User: The target is the dihydrolipoyllysine-residue succinyltransferase component of the 2-oxoglutarate dehydrogenase complex from Actinomycetes.

Target sequence: MGSARLPRERRHTLYFLRWIRSAAPVHLDTEVEMSRITEHRESRRATGTRYSVVSYVLHEAGRVLAEHPEANSLVRGGLVPRVHTPASAHGKLALDKTVNGRRMVLATVLADLQSAGLDDIQRQVDRFRDNDPADMPEFAPLWKLIRLPALLGNAAFRIGVGAPRRRTRLLGTFAVTSLGHSVVDGFHSMGGTTVTLGVGRIVHRPVATPDGRVLVAPIMRLSLTFDHRVIDGAEAADVLAELKARLQSFAPPADAAPERRAERVTS

Starting nanobody: EVQLVESGGGLVQPGRSLTLSCAASGFTVSTYYMGWYRQAPGKQRELVAAIYFKYINYADSVKGRFTISRDNAKNSIYLQMNSLRPEDTALYYCAAFPLLSPNGYWGQGTQVTVSS

Predicted complex (target, then binder):
């Protein structure tokens, strides 16, 4: 075992981690009963459409955060902190990718999620998941950044996230991380946003019914990490509770129903 | 506003049948754990039958005689009660519960009386 320089592929992560040191993370967790989403996923898979769990979370979280401007805000500055409140909810999705034989965490930002349809969100998720990051134009600045000497790269990173519009474009207004295939039930991280959501895997678990019996239901752990510099725990808990309620009561988008109504009308 | 309205109760002779209906408003029946509960005078309220997605539970005393069903188009659940016995006499309630929450909604109830 010896010493080696940090690989270039790790540089952007180090710059990001140095930059978020001043954040004040607090972690909240809940469980979400996913029966409605699971039923929708299964029914749509039978007709050839596949949805990722993270797409449902992005869809509902965008709508919740659009109604919670404080949780959708950004803090910047030092001794005299300033708050920027975007008009829209922009979701950052972070995935583990492989580039040049090395694993890297990369992220893409999905814009205007408060008005985005589930199918559009899924198409963007698929594009990010299924394409080589080397061929995606949103990562070209990142490749240039990691080639710079560390002092210049760190300065360039800080300039890039310094303006609120650029920060929102690069990091979104909230973040979603999926845990993928691990045995880890919860994942807590700061995504560079006031709210970061950790999406667990769906596991079938025994659940007590109100009448004291047991049924097996698909359960997902949902984690919310918030920056306490921007919001308090009550506000964060309200966001998480509303998101949980929307996921548990999920109803298919209205445009999924017109196909069957159109058939009845034409007959 | 969430409402549950039961109907279909009445006086019937032993061995006959009744169908109870519960019409829901303010939510979609397919999204809640829903059930029929009954309370006889002087007794505690007990589960009769419940439905949630593909899961159906029955009380032991009614298995084989009662059938719960759900009609999503009418936003309603039903209880088909066959081979009624005098011990089935009770006030029957419709209830709806989101899982992972102790809070639920209850109807006003419909009386079923089984006697000759």
């Amino acid at each position: 075992m010896g010493s080696a320089r940090l690989p270039r592929e790790r540089r952007h992560t180090l710059y990001f981690l140095r930059w978020i040191r001043s954040a004040a993370p607090v972690h909240l967790d809940t469980e979400v009963e996913m029966s409605r989403i699971t039923e929708h996923r299964e029914s749509r898979r039978a007709t050839g459409t596949r949805y990722s769990v993270v797409s449902y979370v992005l869809h509902e979280a965008g709508r919740v955060l659009a109604e919670h401007p404080e949780a959708n805000s950004l803090v910047r500055g030092g001794l005299v902190p300033r708050v920027h409140t975007p008009a829209s909810a922009h979701g950052k999705l972070a995935l583990d990718k492989t580039v040049n034989g090395r694993r890297m965490v990369l992220a893409t930002v999905l814009a205007d999620l408060q008005s985005a349809g589930l199918d559009d969100i899924q198409r963007q998720v698929d594009r990010f998941r299924d394409n080589d990051p080397a061929d995606m134009p949103e990562f070209a600045p990142l490749w240039k950044l990691i080639r710079l000497p560390a002092l210049l790269g760190n300065a360039a990173f800080r300039i890039g996230v310094g303006a609120p519009r650029r920060r929102t474009r690069l990091l979104g207004t909230f973040a979603v991380t999926s845990l993928g295939h691990s045995v880890v039930d919860g994942f807590h991280s700061m995504g560079g946003t006031t709210v970061t959501l950790g999406v667990g895997r769906i596991v079938h678990r025994p659940v007590a019914t109100p009448d004291g019996r047991v049924l097996v239901a698909p359960i997902m752990r949902l984690s919310l990490t918030f920056d306490h510099r921007v919001i308090d725990g009550a506000e964060a808990a309200d966001v998480l509770a509303e998101l949980k309620a929307r996921l548990q009561s999920f109803a298919p988008p209205a445009d999924a129903a017109p196909e069957r109504r159109a058939e009845r009308v034409t007959s | 506003e969430v409402q549950l309205v039961e109907s279909g109760g009445g006086l019937v002779q032993p061995g006959r049948s009744l169908t109870l209906s519960c019409a829901a408003s303010g939510f979609t029946v397919s999204t809640y754990y829903m059930g029929w509960y009954r309370q006889a005078p002087g007794k505690q309220r007990e589960l009769v039958a419940a439905i949630y997605f593909k899961y159906i539970n029955y009380a032991d005393s009614v298995k084989g005689r009662f059938t719960i069903s759900r009609d999503n188009a009418k936003n309603s659940i039903y209880l088909q009660m066959n081979s009624l016995r005098p011990e089935d006499t009770a006030l029957y309630y419709c209830a709806a519960f989101p899982l992972l929450s102790p809070n639920g909604y209850w109807g006003q109830g419909t009386q079923v009386t089984v006697s000759s």

Model: All structures and binding effects here are computed predictions, not measurements.

User: Numbering each chain sequentially, what do F97P and L99V in the binder's CDR3 do?

Model: The mutant ranks worse than the start, which remains the incumbent. F97 rests on target P210, and L99 on target E33 and L215. The mutant has no reliable pose, but its smaller side chains may cover less of that surface, and proline also restricts the backbone.

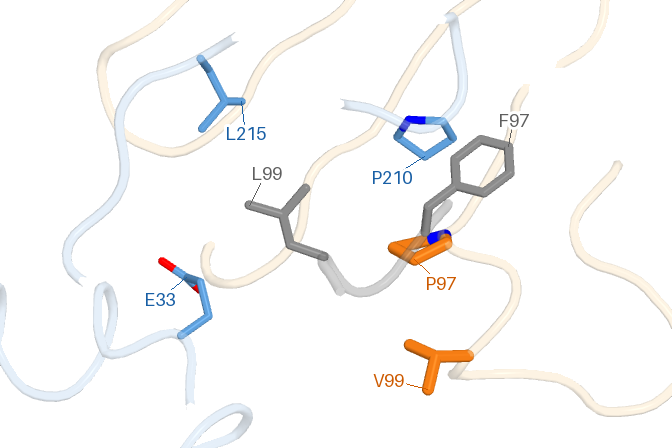
F97P and L99V on the earlier pose near target E33, P210 and L215, with old side chains gray, new ones orange and target residues blue. Only one of the repeated predictions is pictured each time, with dashes for its possible hydrogen bonds; only those that persist from model to model count as bonds in the text.

User: What about F97Y with L100V, also in CDR3?

Model: Predicted affinity is lower, so neither change is kept. Originally F97 meets target P210, while L100 lies against target E31 and E33. The mutant cannot be placed with confidence, leaving it unclear whether the added hydroxyl or the shorter valine is responsible.

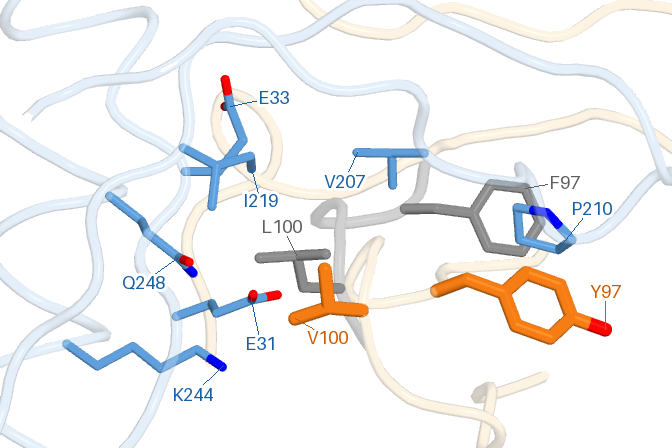
F97Y and L100V, with target residues including E31, E33 and P210.

User: And T31Q in CDR1 with N57Y in CDR2?

Model: The ranking is about level, and the incumbent stays. T31 sits against target R36, whereas Q31 only grazes R36 and S249. Y57 keeps the asparagine's contact with target R213 and adds a hydrogen bond to it. A loss at one site may offset a gain at the other.

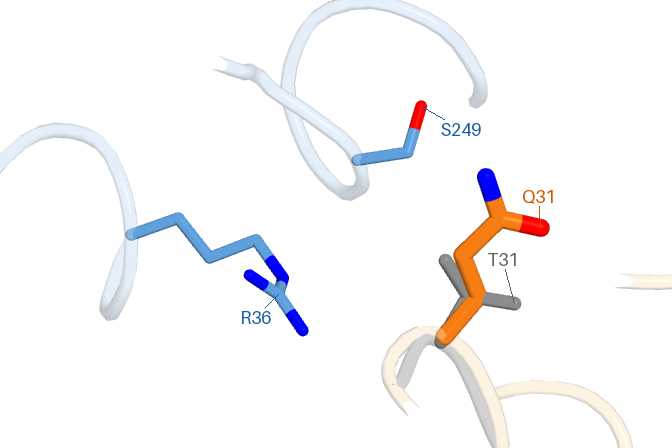
T31Q near target R36 and S249, with the old binder laid onto the new pose.

User: How does N57F fare with F97Y?

Model: The modelled interface improves, making this mutant the incumbent. F57 still contacts target R213, and Y97 still contacts target P210. Elsewhere, the binder's framework Y37 gains a hydrogen bond to target D211. An aromatic ring plausibly gives arginine a broader face to lie on than asparagine does, but the credit cannot be divided between the changes.

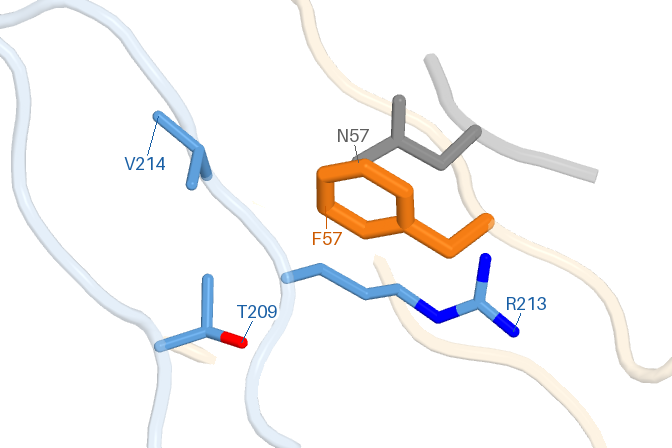
N57F beside target T209, R213 and V214.

User: What happens with L99K and L100F?

Model: This ranks far worse and is dropped. In the incumbent, L99 touches target E33 and V207, with a backbone hydrogen bond to Q248. Binder L100 touches target E31 and E33, with a backbone hydrogen bond to K244. No dependable pose emerges for the mutant. Lysine might seem suited to the nearby glutamate, but partly burying its charge beside a valine could be costly.

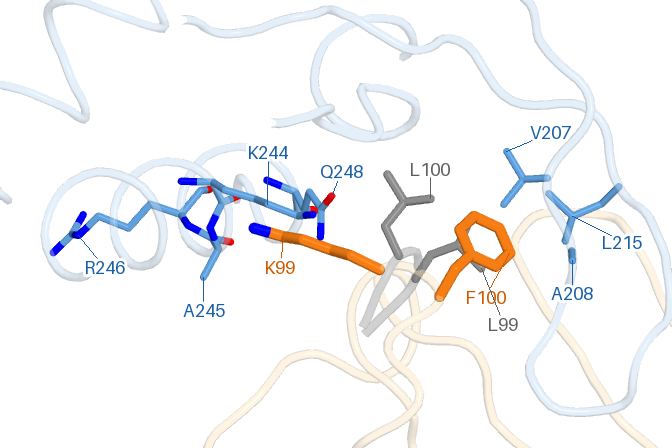
L99K and L100F on the earlier pose, with target residues including V207, K244 and Q248.

User: What if L99K comes with F53N in CDR2 instead?

Model: Predicted affinity is again much lower, and the incumbent holds. Besides replacing the leucine at target E33 and V207, this removes a ring that covers target S35 and E39. The new contacts are uncertain. Lysine is the shared suspect in these two mutants, though neither isolates it.

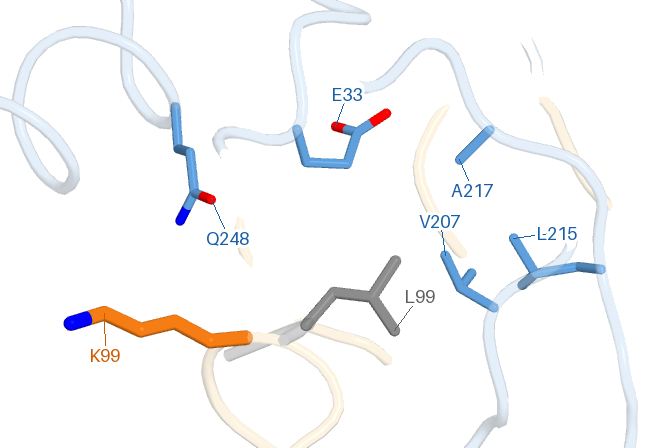
L99K among target E33, V207, L215, A217 and Q248.

User: How about S30M in CDR1 with F57S?

Model: The modelled interface deteriorates, so both are discarded. S30 hydrogen-bonds to target R36, while M30 touches target E263 instead. S57 still reaches target R213, but has less surface to offer. Binder I51 and I56 gain contacts with the target's C-terminal end, around V265, apparently too little to compensate.

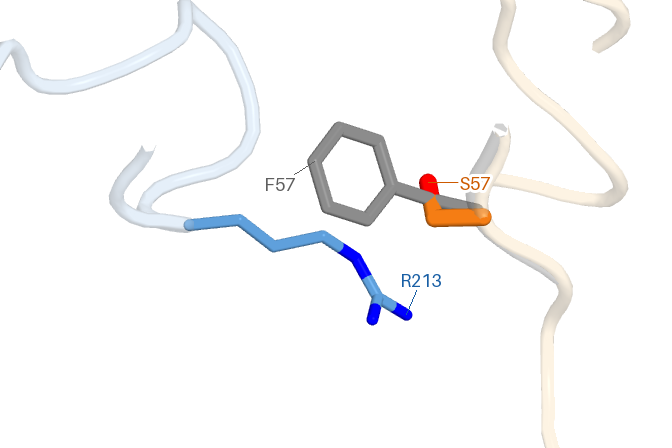
F57S beside target R213, with the old binder laid onto the new pose.

User: What do A59E in CDR2 and L100S do?

Model: They rank worse and are not kept. Position 59 only brushes target R213 either way, so the glutamate finds no salt bridge. S100 has no steady contact to replace the leucine's with target E31, E33 and K244. The pose shifts: binder K54 gains a salt bridge to target E39, but binder R70 approaches the like-charged target R36, and binder Y52 leaves target L215. The leucine may help hold the orientation.

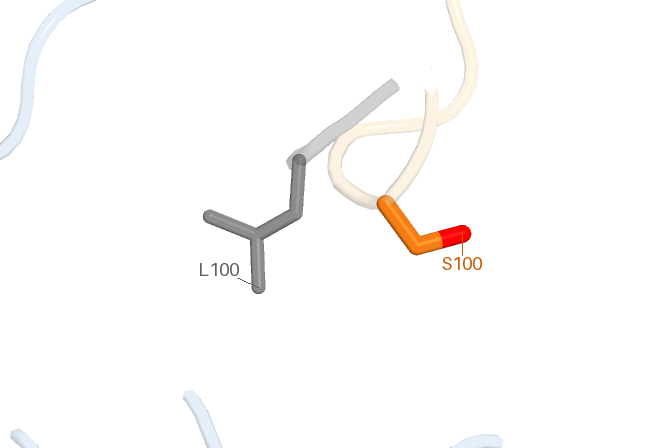
L100S, with the old binder laid onto the new pose and no target residue near enough to draw.

User: And L99G with L100F?

Model: Predicted affinity is lower, leaving the incumbent in place. G99 merely skims target E33 and Q248, losing the leucine's contact with V207. F100 trades target E31 and K244 for V207, T209, P210 and L215, while keeping E33. That largely nonpolar patch should suit a ring, so glycine's flexibility and missing side chain may be the cost.

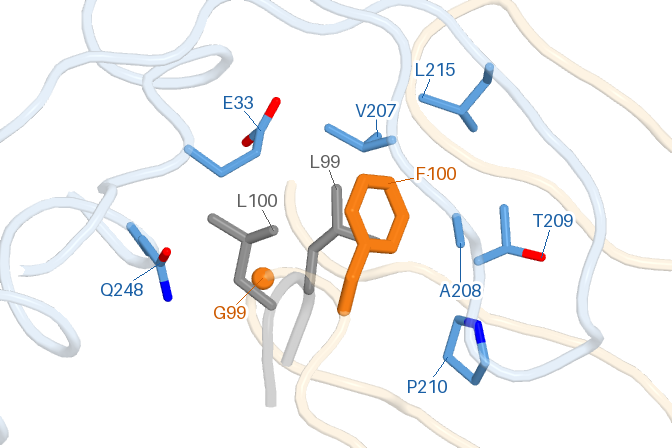
L99G and L100F, with target residues including E33, V207, L215 and Q248.

User: What about T31I with Y55F in CDR2?

Model: Predicted affinity is essentially unchanged, and neither is adopted. Like threonine, I31 lies against target R36 and S249. F55 stays on target L215 but lacks the hydroxyl that bonds to the backbone of target V216. Binder L100 also loses contact with target E33. That hydrogen bond seems dispensable, unless isoleucine makes up for it.

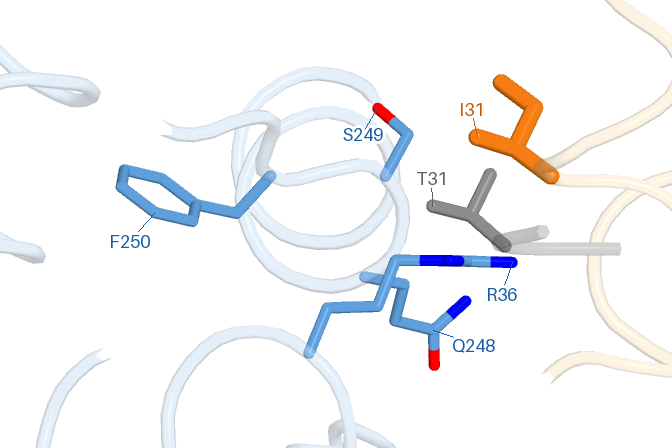
T31I near target R36, Q248, S249 and F250.

User: How do Y33A in CDR1 and F57D fare?

Model: The modelled interface deteriorates sharply, and the incumbent stays. Binder Y33 lies along target T209, P210 and D211 and hydrogen-bonds to D211, which alanine's side chain cannot do. D57 could in principle pair with target R213, where F57 rests, but no credible pose supports this. Removing both rings probably strips much of the packing around this target loop.

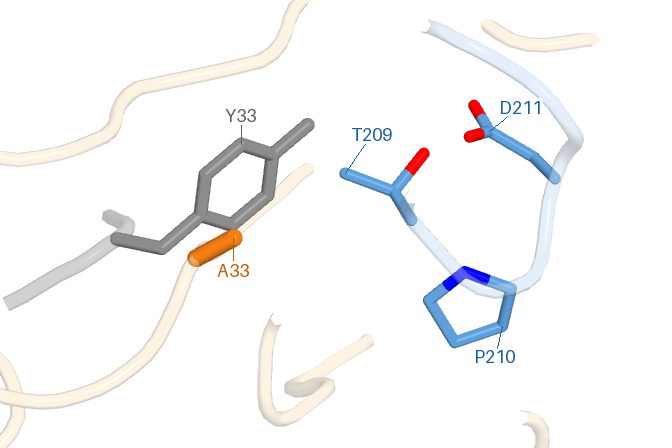
Y33A beside target T209, P210 and D211.

User: What comes of S30Q with L99A?

Model: Predicted affinity is higher, and this becomes the incumbent. The longer Q30 hydrogen-bonds to target E39, where serine bonded to R36 on the same helix. A99 gives up the leucine's contacts with target E33 and V207 and its backbone bond to Q248, and simply nestles against Q248. Alanine may fit more easily than leucine or lysine without glycine's looseness, though the gain could equally come from Q30.

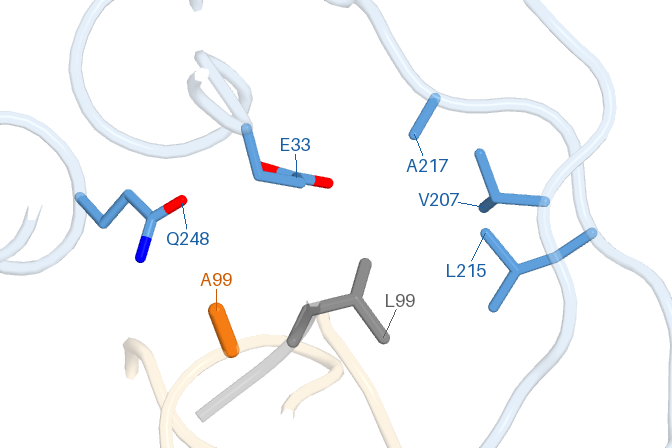
L99A among target E33, V207, L215, A217 and Q248.

User: From there, what do T31V and A99T do?

Model: The mutant ranks far worse and is set aside. V31 keeps the threonine's contacts with target R36 and S249. T99 retains target Q248 and adds E33, while binder F53 loses contact with target E39. These modest differences do not explain so large a drop.

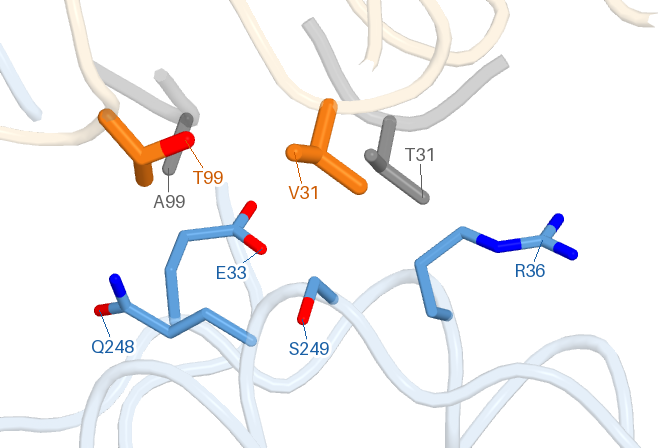
T31V and A99T with target E33, R36, Q248 and S249.

User: And Y52A with Y55W, both in CDR2?

Model: Predicted affinity is far lower, so both tyrosines stay. Y52 hydrogen-bonds to target E33, Y55 bonds to the backbone of target V216, and both press on target L215. The mutant's placement is unresolved. Alanine may leave a gap, and tryptophan may be too bulky for a site that appears to accept phenylalanine.

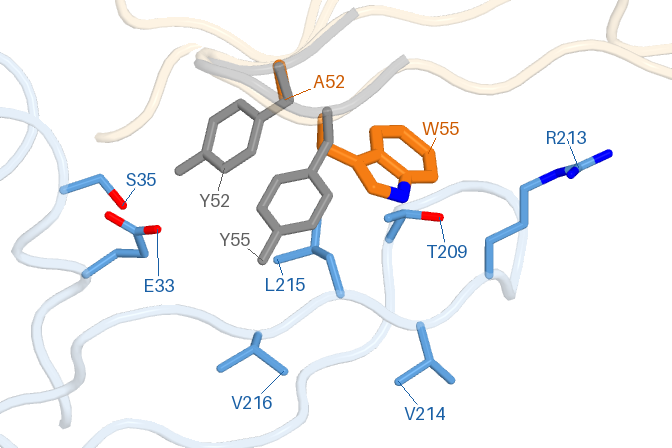
Y52A and Y55W on the earlier pose, with target residues including E33, L215 and V216.

User: What about Y58W in CDR2 with A99T?

Model: The modelled interface deteriorates greatly, and the incumbent is retained. Y58 hardly reaches target R213, whereas W58 makes a backbone hydrogen bond with it. T99 touches target Q248 as alanine does, but the pose shifts. Both mutants carrying A99T fall steeply, suggesting that a β-branched residue fits poorly here. The earlier L99V result agrees, although each has a companion change.

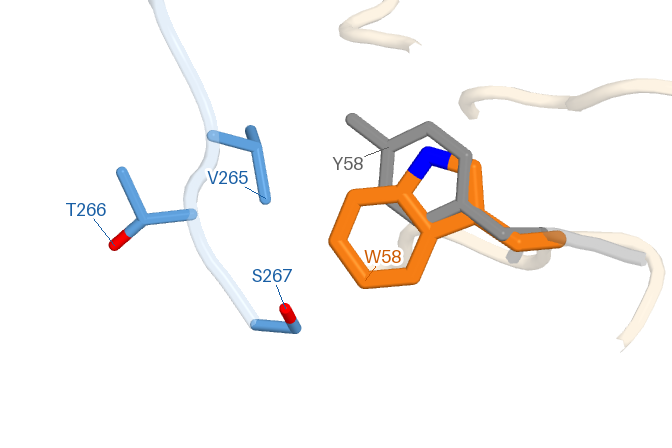
Y58W near target V265, T266 and S267, with the old binder laid onto the new pose.

User: Which design is best overall, and what does this target want?

Model: The best carries S30Q, N57F, F97Y and L99A. It ranks far better than the start, with moderate confidence in its predicted interface.

Final sequence: EVQLVESGGGLVQPGRSLTLSCAASGFTVQTYYMGWYRQAPGKQRELVAAIYFKYIFYADSVKGRFTISRDNAKNSIYLQMNSLRPEDTALYYCAAYPALSPNGYWGQGTQVTVSS

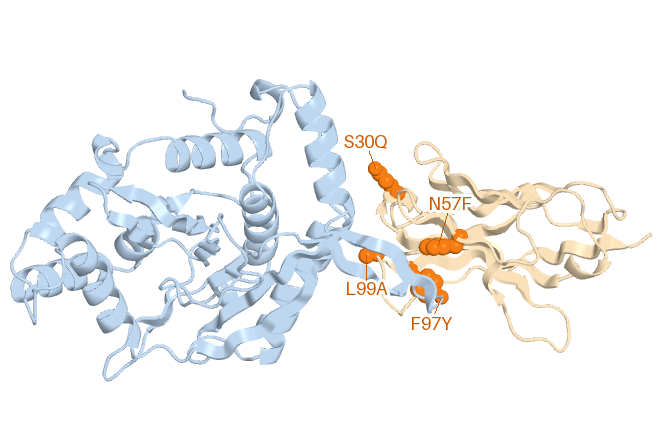
The final complex, with the target pale blue, the binder pale orange and side chains that differ from the start as orange spheres.

The predictions favor aromatic side chains around the target's P210–D211 loop and its flanking strands. Binder Y33 and Y37 hydrogen-bond to target D211, with framework L47 alongside, and Y97 covers target P210. Binder F57 lies on target R213 and joins Y52 and Y55 around target L215, with Y52 also bonding to target E33.

In CDR3, they favor a small alanine at 99 against target Q248, and a hydrophobic leucine at 100, now against target V207, T209 and L215. Along the target's S35–E39 helix, binder Q30 supplies a hydrogen bond while T31 and F53 supply packing.

Because the changes come in pairs, the cautions are inferences: avoid lysine, glycine or β-branched residues at 99, shrinking L100, and replacing the rings at binder positions 33, 52, 53, 57 or 97 with small side chains.